Engineer: What surface does this minibinder cover on its target, a RusA family crossover junction endodeoxyribonuclease from Alphaproteobacteria?

Target: MSVELEFPIEFVVQGTPVSLQAKRAEALKAWRTRVREASYSGLPEGHFSTDRPVSVTLYYFPDGQMQGDVDNIVKPVLDALCRHIYFDDHQVERVWVQKFEPGRLFEFRQPSKALSEALTGPKPLLYVRLGDDPTEGLV

Starting binder: MKEKKEIPVKDGEKLVVWYEVFKNEKGEEVAQLVVELVKKDGSFRLYWYQGEEETVKKLFKLFQ

Structure prediction before any mutation:
């Protein structure tokens, strides 16, 4: 009997995300492995991939001015979670990606416990949240 | 975490300021200062800075 995933799923990946445009395939592959390994902290033991629509939120906290464009970190993360949390990238109906560079003030209204704990850790880091309601937050 | 202080701002709100020293991805020793304004409702404002430990210590000492 499979263990059904409960949303939201949250986890933190330490380090600098590798861009879709990375020059070395080995670096991209290693990054995807790091993402997958980090995801286990947010998953039940023995989970099955979901076939439901999902939303993905990526908050990137670099240790300085980000090199490269923020959107280029999205695809490698989605690839790392494919056939792990969901079966196919087509299930991802919304992606929110945002960078938060040091030396600026940011406000988080009622952040989850997981996000709050992640925000105080060593930078760089990537916070990842998956939800099962892609229409949440439509205005 | 090397040093931490909590500074009351107003009823139910506080500044939490602390720094730590660690090795970055290049293996270099760096310090990170974190400043949080913690509000009653669980919201908070976040600021951080990374740099040399001496600089971070000087910044940390400015909070009173």
């Amino acid at each position: 009997m499979s263990v059904e995933l409960e949303f939201p799923i949250e986890f933190v990946v330490q380090g600098t995300p590798v861009s879709l445009q990375a020059k070395r395939a080995e670096a991209l592959k290693a990054w995807r492995t790091r993402v997958r390994e980090a995801s286990y902290s947010g998953l039940p033991e023995g989970h099955f991939s979901t076939d439901r629509p999902v939303s993905v939120t990526l908050y990137y906290f670099p240790d300085g001015q980000m090199q490269g464009d923020v959107d280029n970190i999205v695809k490698p993360v989605l690839d790392a979670l494919c056939r792990h949390i969901y079966f196919d990238d087509h299930q991802v109906e919304r992606v929110w990606v945002q960078k938060f560079e040091p030396g600026r003030l940011f406000e988080f209204r009622q952040p989850s416990k997981a996000l709050s704990e992640a925000l105080t850790g060593p930078k760089p880091l990537l916070y990842v949240r998956l939800g099962d309601d892609p229409t949440e937050g439509l205005v | 975490m090397k040093e931490k202080k909590e500074i009351p701002v107003k009823d139910g709100e506080k500044l939490v300021v602390w720094y730590e020293v660690f090795k970055n991805e290049k293996g270099e020793e760096v310090a990170q200062l974190v400043v949080e304004l913690v509000k009653k409702d669980g919201s908070f404002r976040l600021y951080w800075y990374q740099g040399e430990e001496e600089t971070v210590k000087k910044l940390f000492k400015l909070f009173q």

Analyst: It covers an exposed strand around target Phe106 and Phe108, a helix bearing Leu119, and neighboring loops. Every structure and outcome here is predicted rather than measured. Mutations are always in the binder, and residues I name from 61 upward are the target's.

Engineer: How does Lys39→Arg, Asp41→Tyr and Trp48→Ile fare?

Analyst: Lys39 forms a salt bridge with target Glu107, Asp41 grazes Gln110, and Trp48 nestles against Phe61, Phe100 and Phe106. The mutant scores far below the start. It has no reliable pose, possibly reflecting lost aromatic packing.

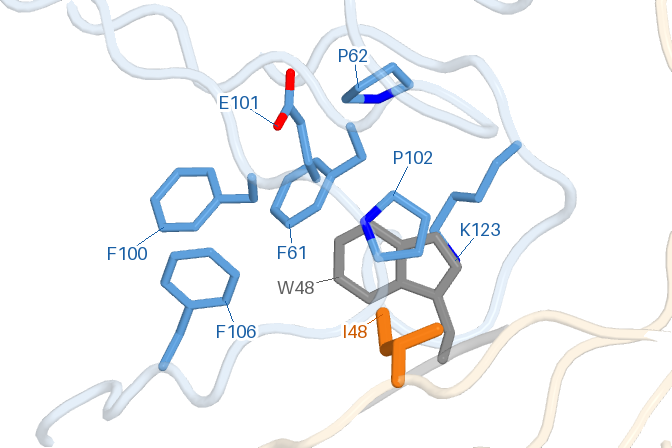
Trp48→Ile, old side chain gray and new orange, with target residues including Phe61, Phe100 and Phe106 in blue. Here and below, any dashes link polar atoms that lie close in one sampled model; the text goes by what most predictions agree on, which may be fewer bonds.

Engineer: And Gln32→Asp, Gly42→Thr and Trp48→Thr?

Analyst: Gln32 hydrogen-bonds to the target backbone at Gly121 and Lys123, Gly42 skims Gln110 and Pro111, and Trp48 meets the phenylalanine cluster. This mutant is predicted to bind far more weakly. Its placement is uncertain; shorter polar side chains may reach neither loop nor cluster.

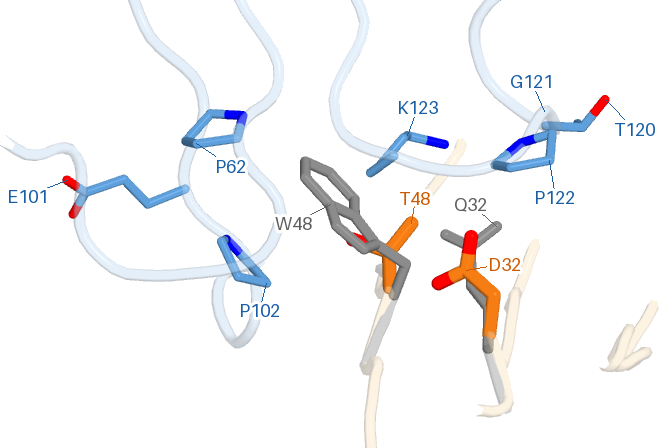
Trp48→Thr and Gln32→Asp near target Pro102, Gly121 and Lys123.

Engineer: What about Glu20→Met with Trp48→Val?

Analyst: Glu20 only brushes target Thr120 through Pro122, while Trp48 also pairs with Gly103, backbone to backbone. The mutant is expected to be a much stronger binder and becomes the parent sequence. Met20 packs against Gly121 and Pro122, and the binder shifts so that Val48 pairs with Phe106 and touches Leu119. Methionine's nonpolar reach and the new strand alignment may both help.

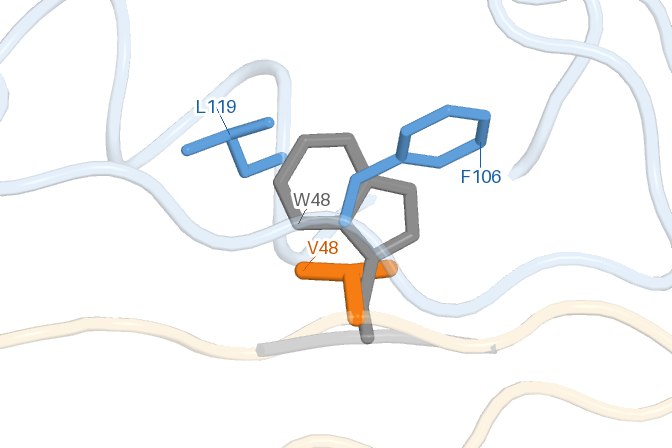
Trp48→Val beside target Phe106 and Leu119.

Engineer: Tyr47→Trp with Val48→Trp?

Analyst: Tyr47 lies on target Leu105 and hydrogen-bonds to Glu107; Val48 pairs with Phe106. The result is inferior by the score. Trp47 moves to Gly103 and Arg104, and Trp48 regains the cluster but pairs with Gly103, suggesting an unhelpful slide toward the starting alignment.

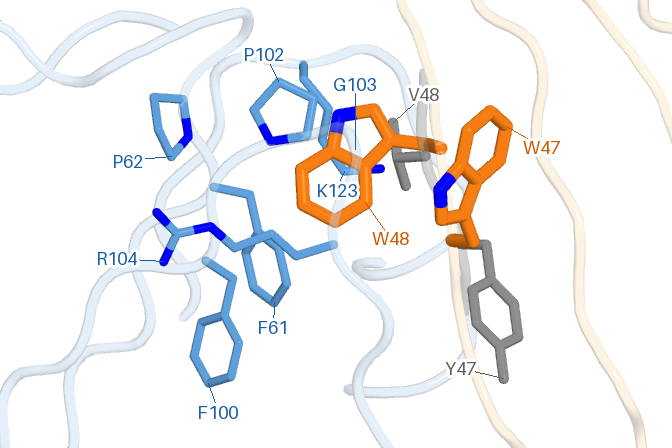
Val48→Trp and Tyr47→Trp with target Phe61, Phe100, Gly103 and Arg104.

Engineer: Phe44→Val with Val48→Trp?

Analyst: Phe44 pairs with target Gln110 and rests on Pro111; Val48 touches Leu119. The mutant scores about level, so the parent sequence stays. Trp48 reaches the cluster, but the backbone partners revert to Phe108 and Gly103, perhaps offsetting that packing.

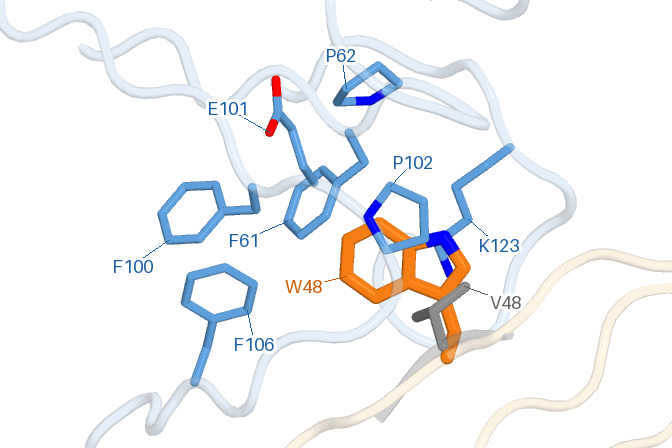
Val48→Trp among target Phe61, Phe100 and Phe106.

Engineer: What of Phe22→Tyr, Val34→Leu and Val48→Ile?

Analyst: Phe22 covers target Pro122 and Lys123, Val34 meets Thr120, and Val48 meets Leu119. Predicted binding is much weaker. Leu34 and Ile48 add contacts, but binder Trp18 loses Thr120 and Met20 loses Pro122. The added bulk may prop those neighbors away.

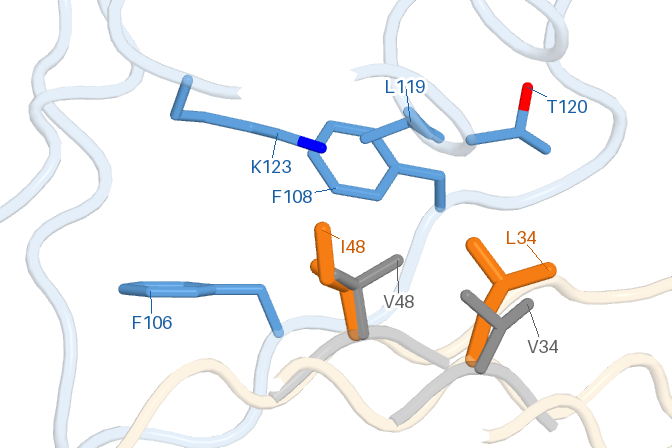
Val48→Ile and Val34→Leu by target Phe106, Leu119 and Thr120.

Engineer: Gln32→Asn, Phe44→Val and Arg45→Glu?

Analyst: Gln32 bonds to the target backbone from Leu119 through Gly121, Phe44 contacts Gln110 and Pro111, and Arg45 lies against Arg109. This scores far below the parent sequence. The shorter Asn32 keeps only Gly121, and Glu45 approaches the negative Glu107, so lost bonds and repulsion are plausible causes.

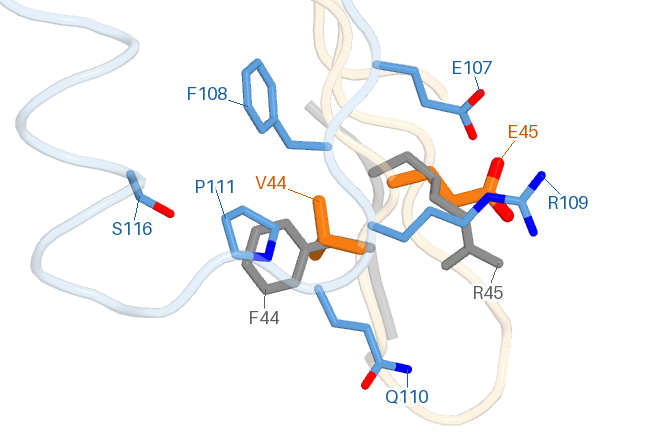
Phe44→Val and Arg45→Glu along target Glu107 through Pro111.

Engineer: How about Met20→Phe, Glu25→Leu and Leu46→Glu?

Analyst: Met20 touches target Gly121 and Pro122, Glu25 bonds to target Thr16, and Leu46 sits against Pro111, Ser116 and Leu119. A far weaker binder is expected. No dependable pose emerges; a charge on that largely nonpolar patch could be costly.

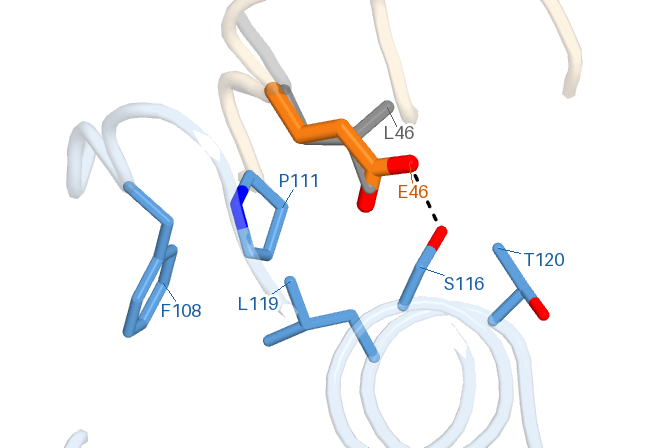
Leu46→Glu facing target Phe108, Pro111 and Leu119.

Engineer: Met20→Val with Arg45→Ile?

Analyst: Met20 rests on the target's Gly121 loop and Arg45 on Arg109. By the score, this mutant is greatly inferior. Val20 hardly reaches the target, and Ile45 settles on Leu105 and Glu107 as the binder shifts. Methionine's length may help hold the alignment.

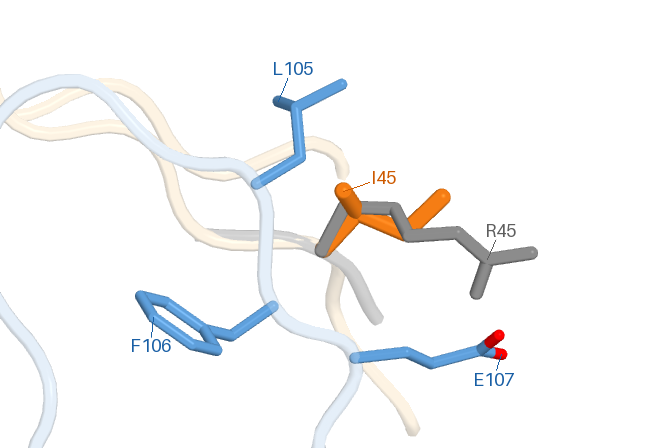
Arg45→Ile with target Leu105, Phe106 and Glu107.

Engineer: Phe22→Ile, Leu46→Gly and Tyr49→Glu?

Analyst: Phe22 contacts target Pro122, Leu46 the helix, and Tyr49 Gly103 through Leu105. The mutant is predicted to bind much more weakly and cannot be placed reliably. Glycine may loosen the pairing strand, while all three mutations remove packing surface.

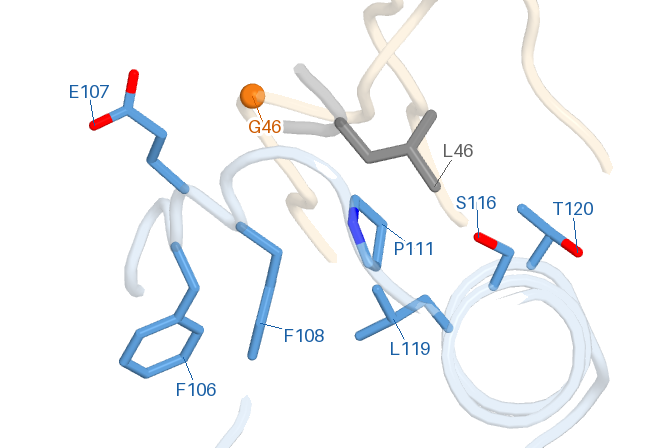
Leu46→Gly near target Phe108, Pro111 and Leu119.

Engineer: And Trp18→Ile, Phe44→Val and Val48→Trp?

Analyst: Trp18 leans on target Thr120, Phe44 on Pro111, and Val48 on Leu119. This mutant is predicted to bind more tightly and becomes the parent sequence. Ile18 scarcely meets Thr120, Val44 keeps the Gln110 pairing, and Trp48 reaches the cluster while staying paired with Phe106. Only Ile18 distinguishes this from the earlier level-scoring mutant, so less bulk there may let tryptophan fit without realigning the strand.

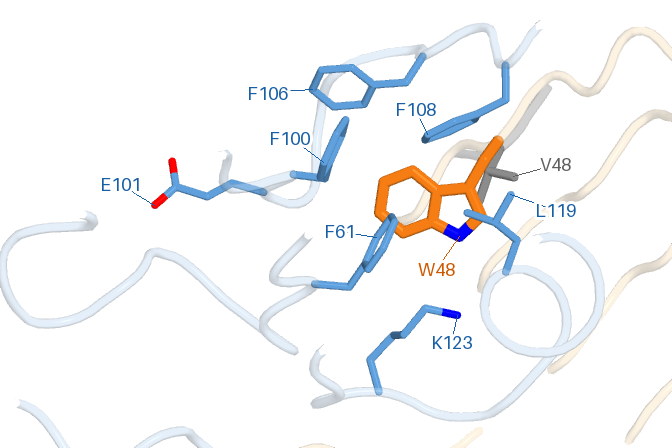
Val48→Trp with target Phe61, Phe100, Phe106 and Leu119.

Engineer: Asn24→Asp with Leu46→Lys?

Analyst: Asn24 touches target Asp63, and Leu46 now contacts Phe108 as well as Pro111 and the helix. The pair scores far below the parent sequence. Asp24 puts like charge beside Asp63, and Lys46 bonds to Ser116 but loses the Phe108 packing. Either charge could be responsible.

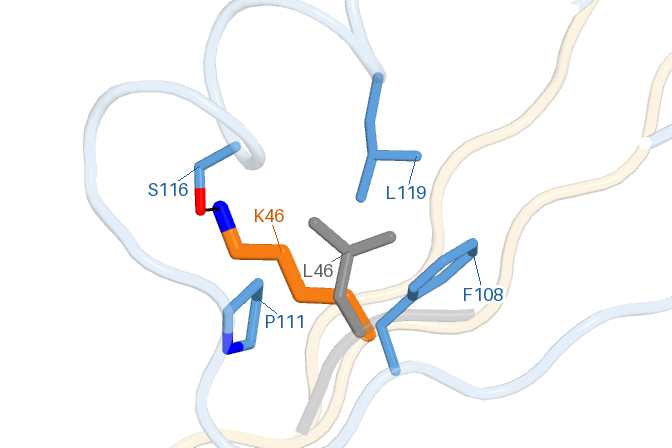
Leu46→Lys amid target Phe108, Pro111, Ser116 and Leu119.

Engineer: What about Glu25→Arg, Tyr47→Lys and Trp48→Asp?

Analyst: Glu25 bonds to target Thr16, Tyr47 touches Glu107, and Trp48 occupies the cluster. The mutant is expected to be a much weaker binder. In a shifted pose, Arg25 nears target Arg34, Lys47 meets Gly103, and Asp48 forms a salt bridge with Lys123, probably poor compensation for the aromatic packing.

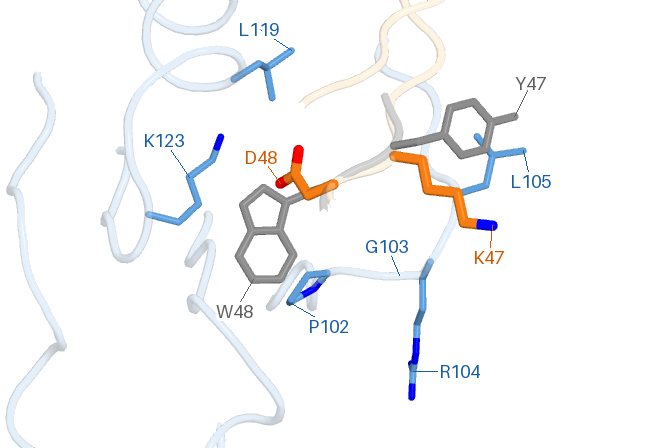
Trp48→Asp and Tyr47→Lys near target Pro102, Gly103 and Lys123.

Engineer: Tyr47→Phe with Tyr49→Arg?

Analyst: Tyr47 contacts target Glu107, and Tyr49 spans Gly103 through Leu105. Predicted binding is essentially unchanged, and the parent sequence stays. Phe47 covers Leu105 and Glu107 while Arg49 retains Arg104 and Leu105, suggesting neither hydroxyl is essential.

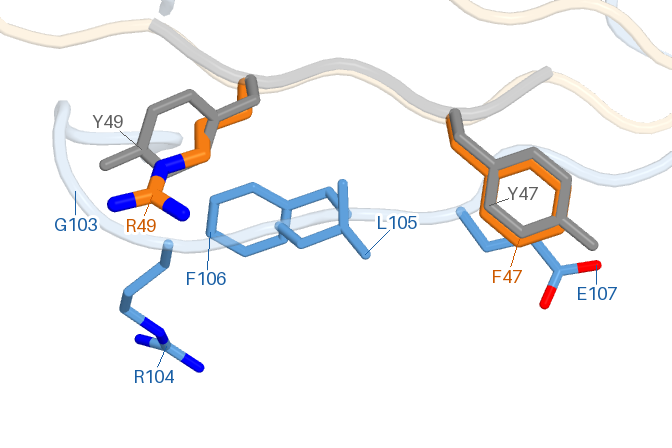
Tyr49→Arg and Tyr47→Phe along target Gly103 through Glu107.

Engineer: Leu46→Ala with Tyr47→Trp?

Analyst: Leu46 packs between target Phe108 and the helix; Tyr47 lies on Glu107. This scores about even and is not carried forward. Ala46 keeps only its backbone pairing, but Trp47 adds Leu105 and binder Val34 gains Leu119, which may compensate.

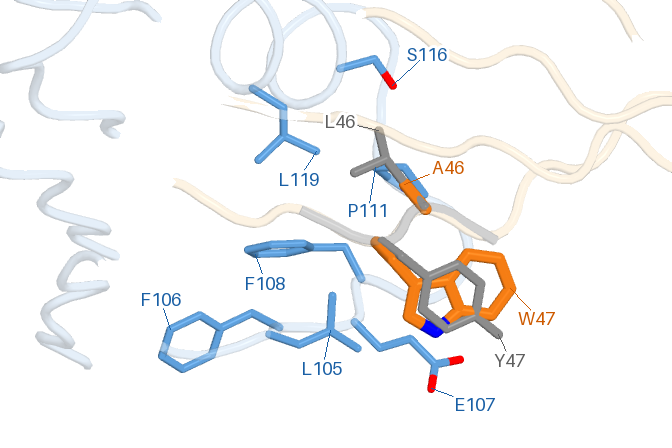
Leu46→Ala and Tyr47→Trp with target Leu105, Glu107, Phe108 and Leu119.

Engineer: Gln32→Gly with Leu46→Arg?

Analyst: Gln32 bonds to target Leu119 through Gly121 and to Lys123, and Leu46 covers the Phe108 patch. The mutant is far inferior by the score, with no trustworthy pose. Removing those bonds and burying a charge could both contribute.

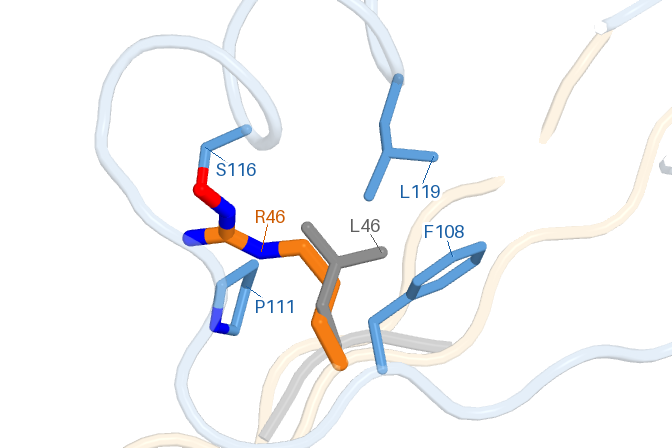
Leu46→Arg beside target Phe108, Pro111, Ser116 and Leu119.

Engineer: Which design ranks highest, and what does this target want?

Analyst: The best carries Trp18→Ile, Glu20→Met and Phe44→Val, with Trp48 as at the start: MKEKKEIPVKDGEKLVVIYMVFKNEKGEEVAQLVVELVKKDGSVRLYWYQGEEETVKKLFKLFQ

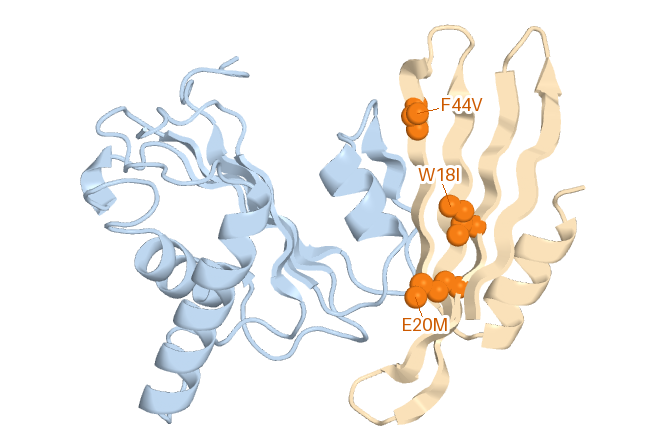
The final complex, target pale blue and binder pale orange, with side chains that differ from the start as orange spheres.

Analyst: It scores far above the start, with a confidently modelled interface. The predictions favor binder positions 44, 46 and 48 pairing with the backbones of target Gln110, Phe108 and Phe106. At 48 they prefer tryptophan against the phenylalanines when Ile18 and Val44 accompany it, though valine also serves. Position 46 suits a nonpolar side chain, either leucine or, alongside Trp47, alanine. Met20 and Phe22 supply packing around target Pro122, Gln32 supplies hydrogen bonds, and positions 47 and 49 tolerate some variety.

They disfavor charge or glycine at 46, small polar residues or isoleucine at 48, shortening Met20 or Gln32, and new acidic groups near target Asp63 or Glu107. These mutations come in combinations, so each warning remains an inference.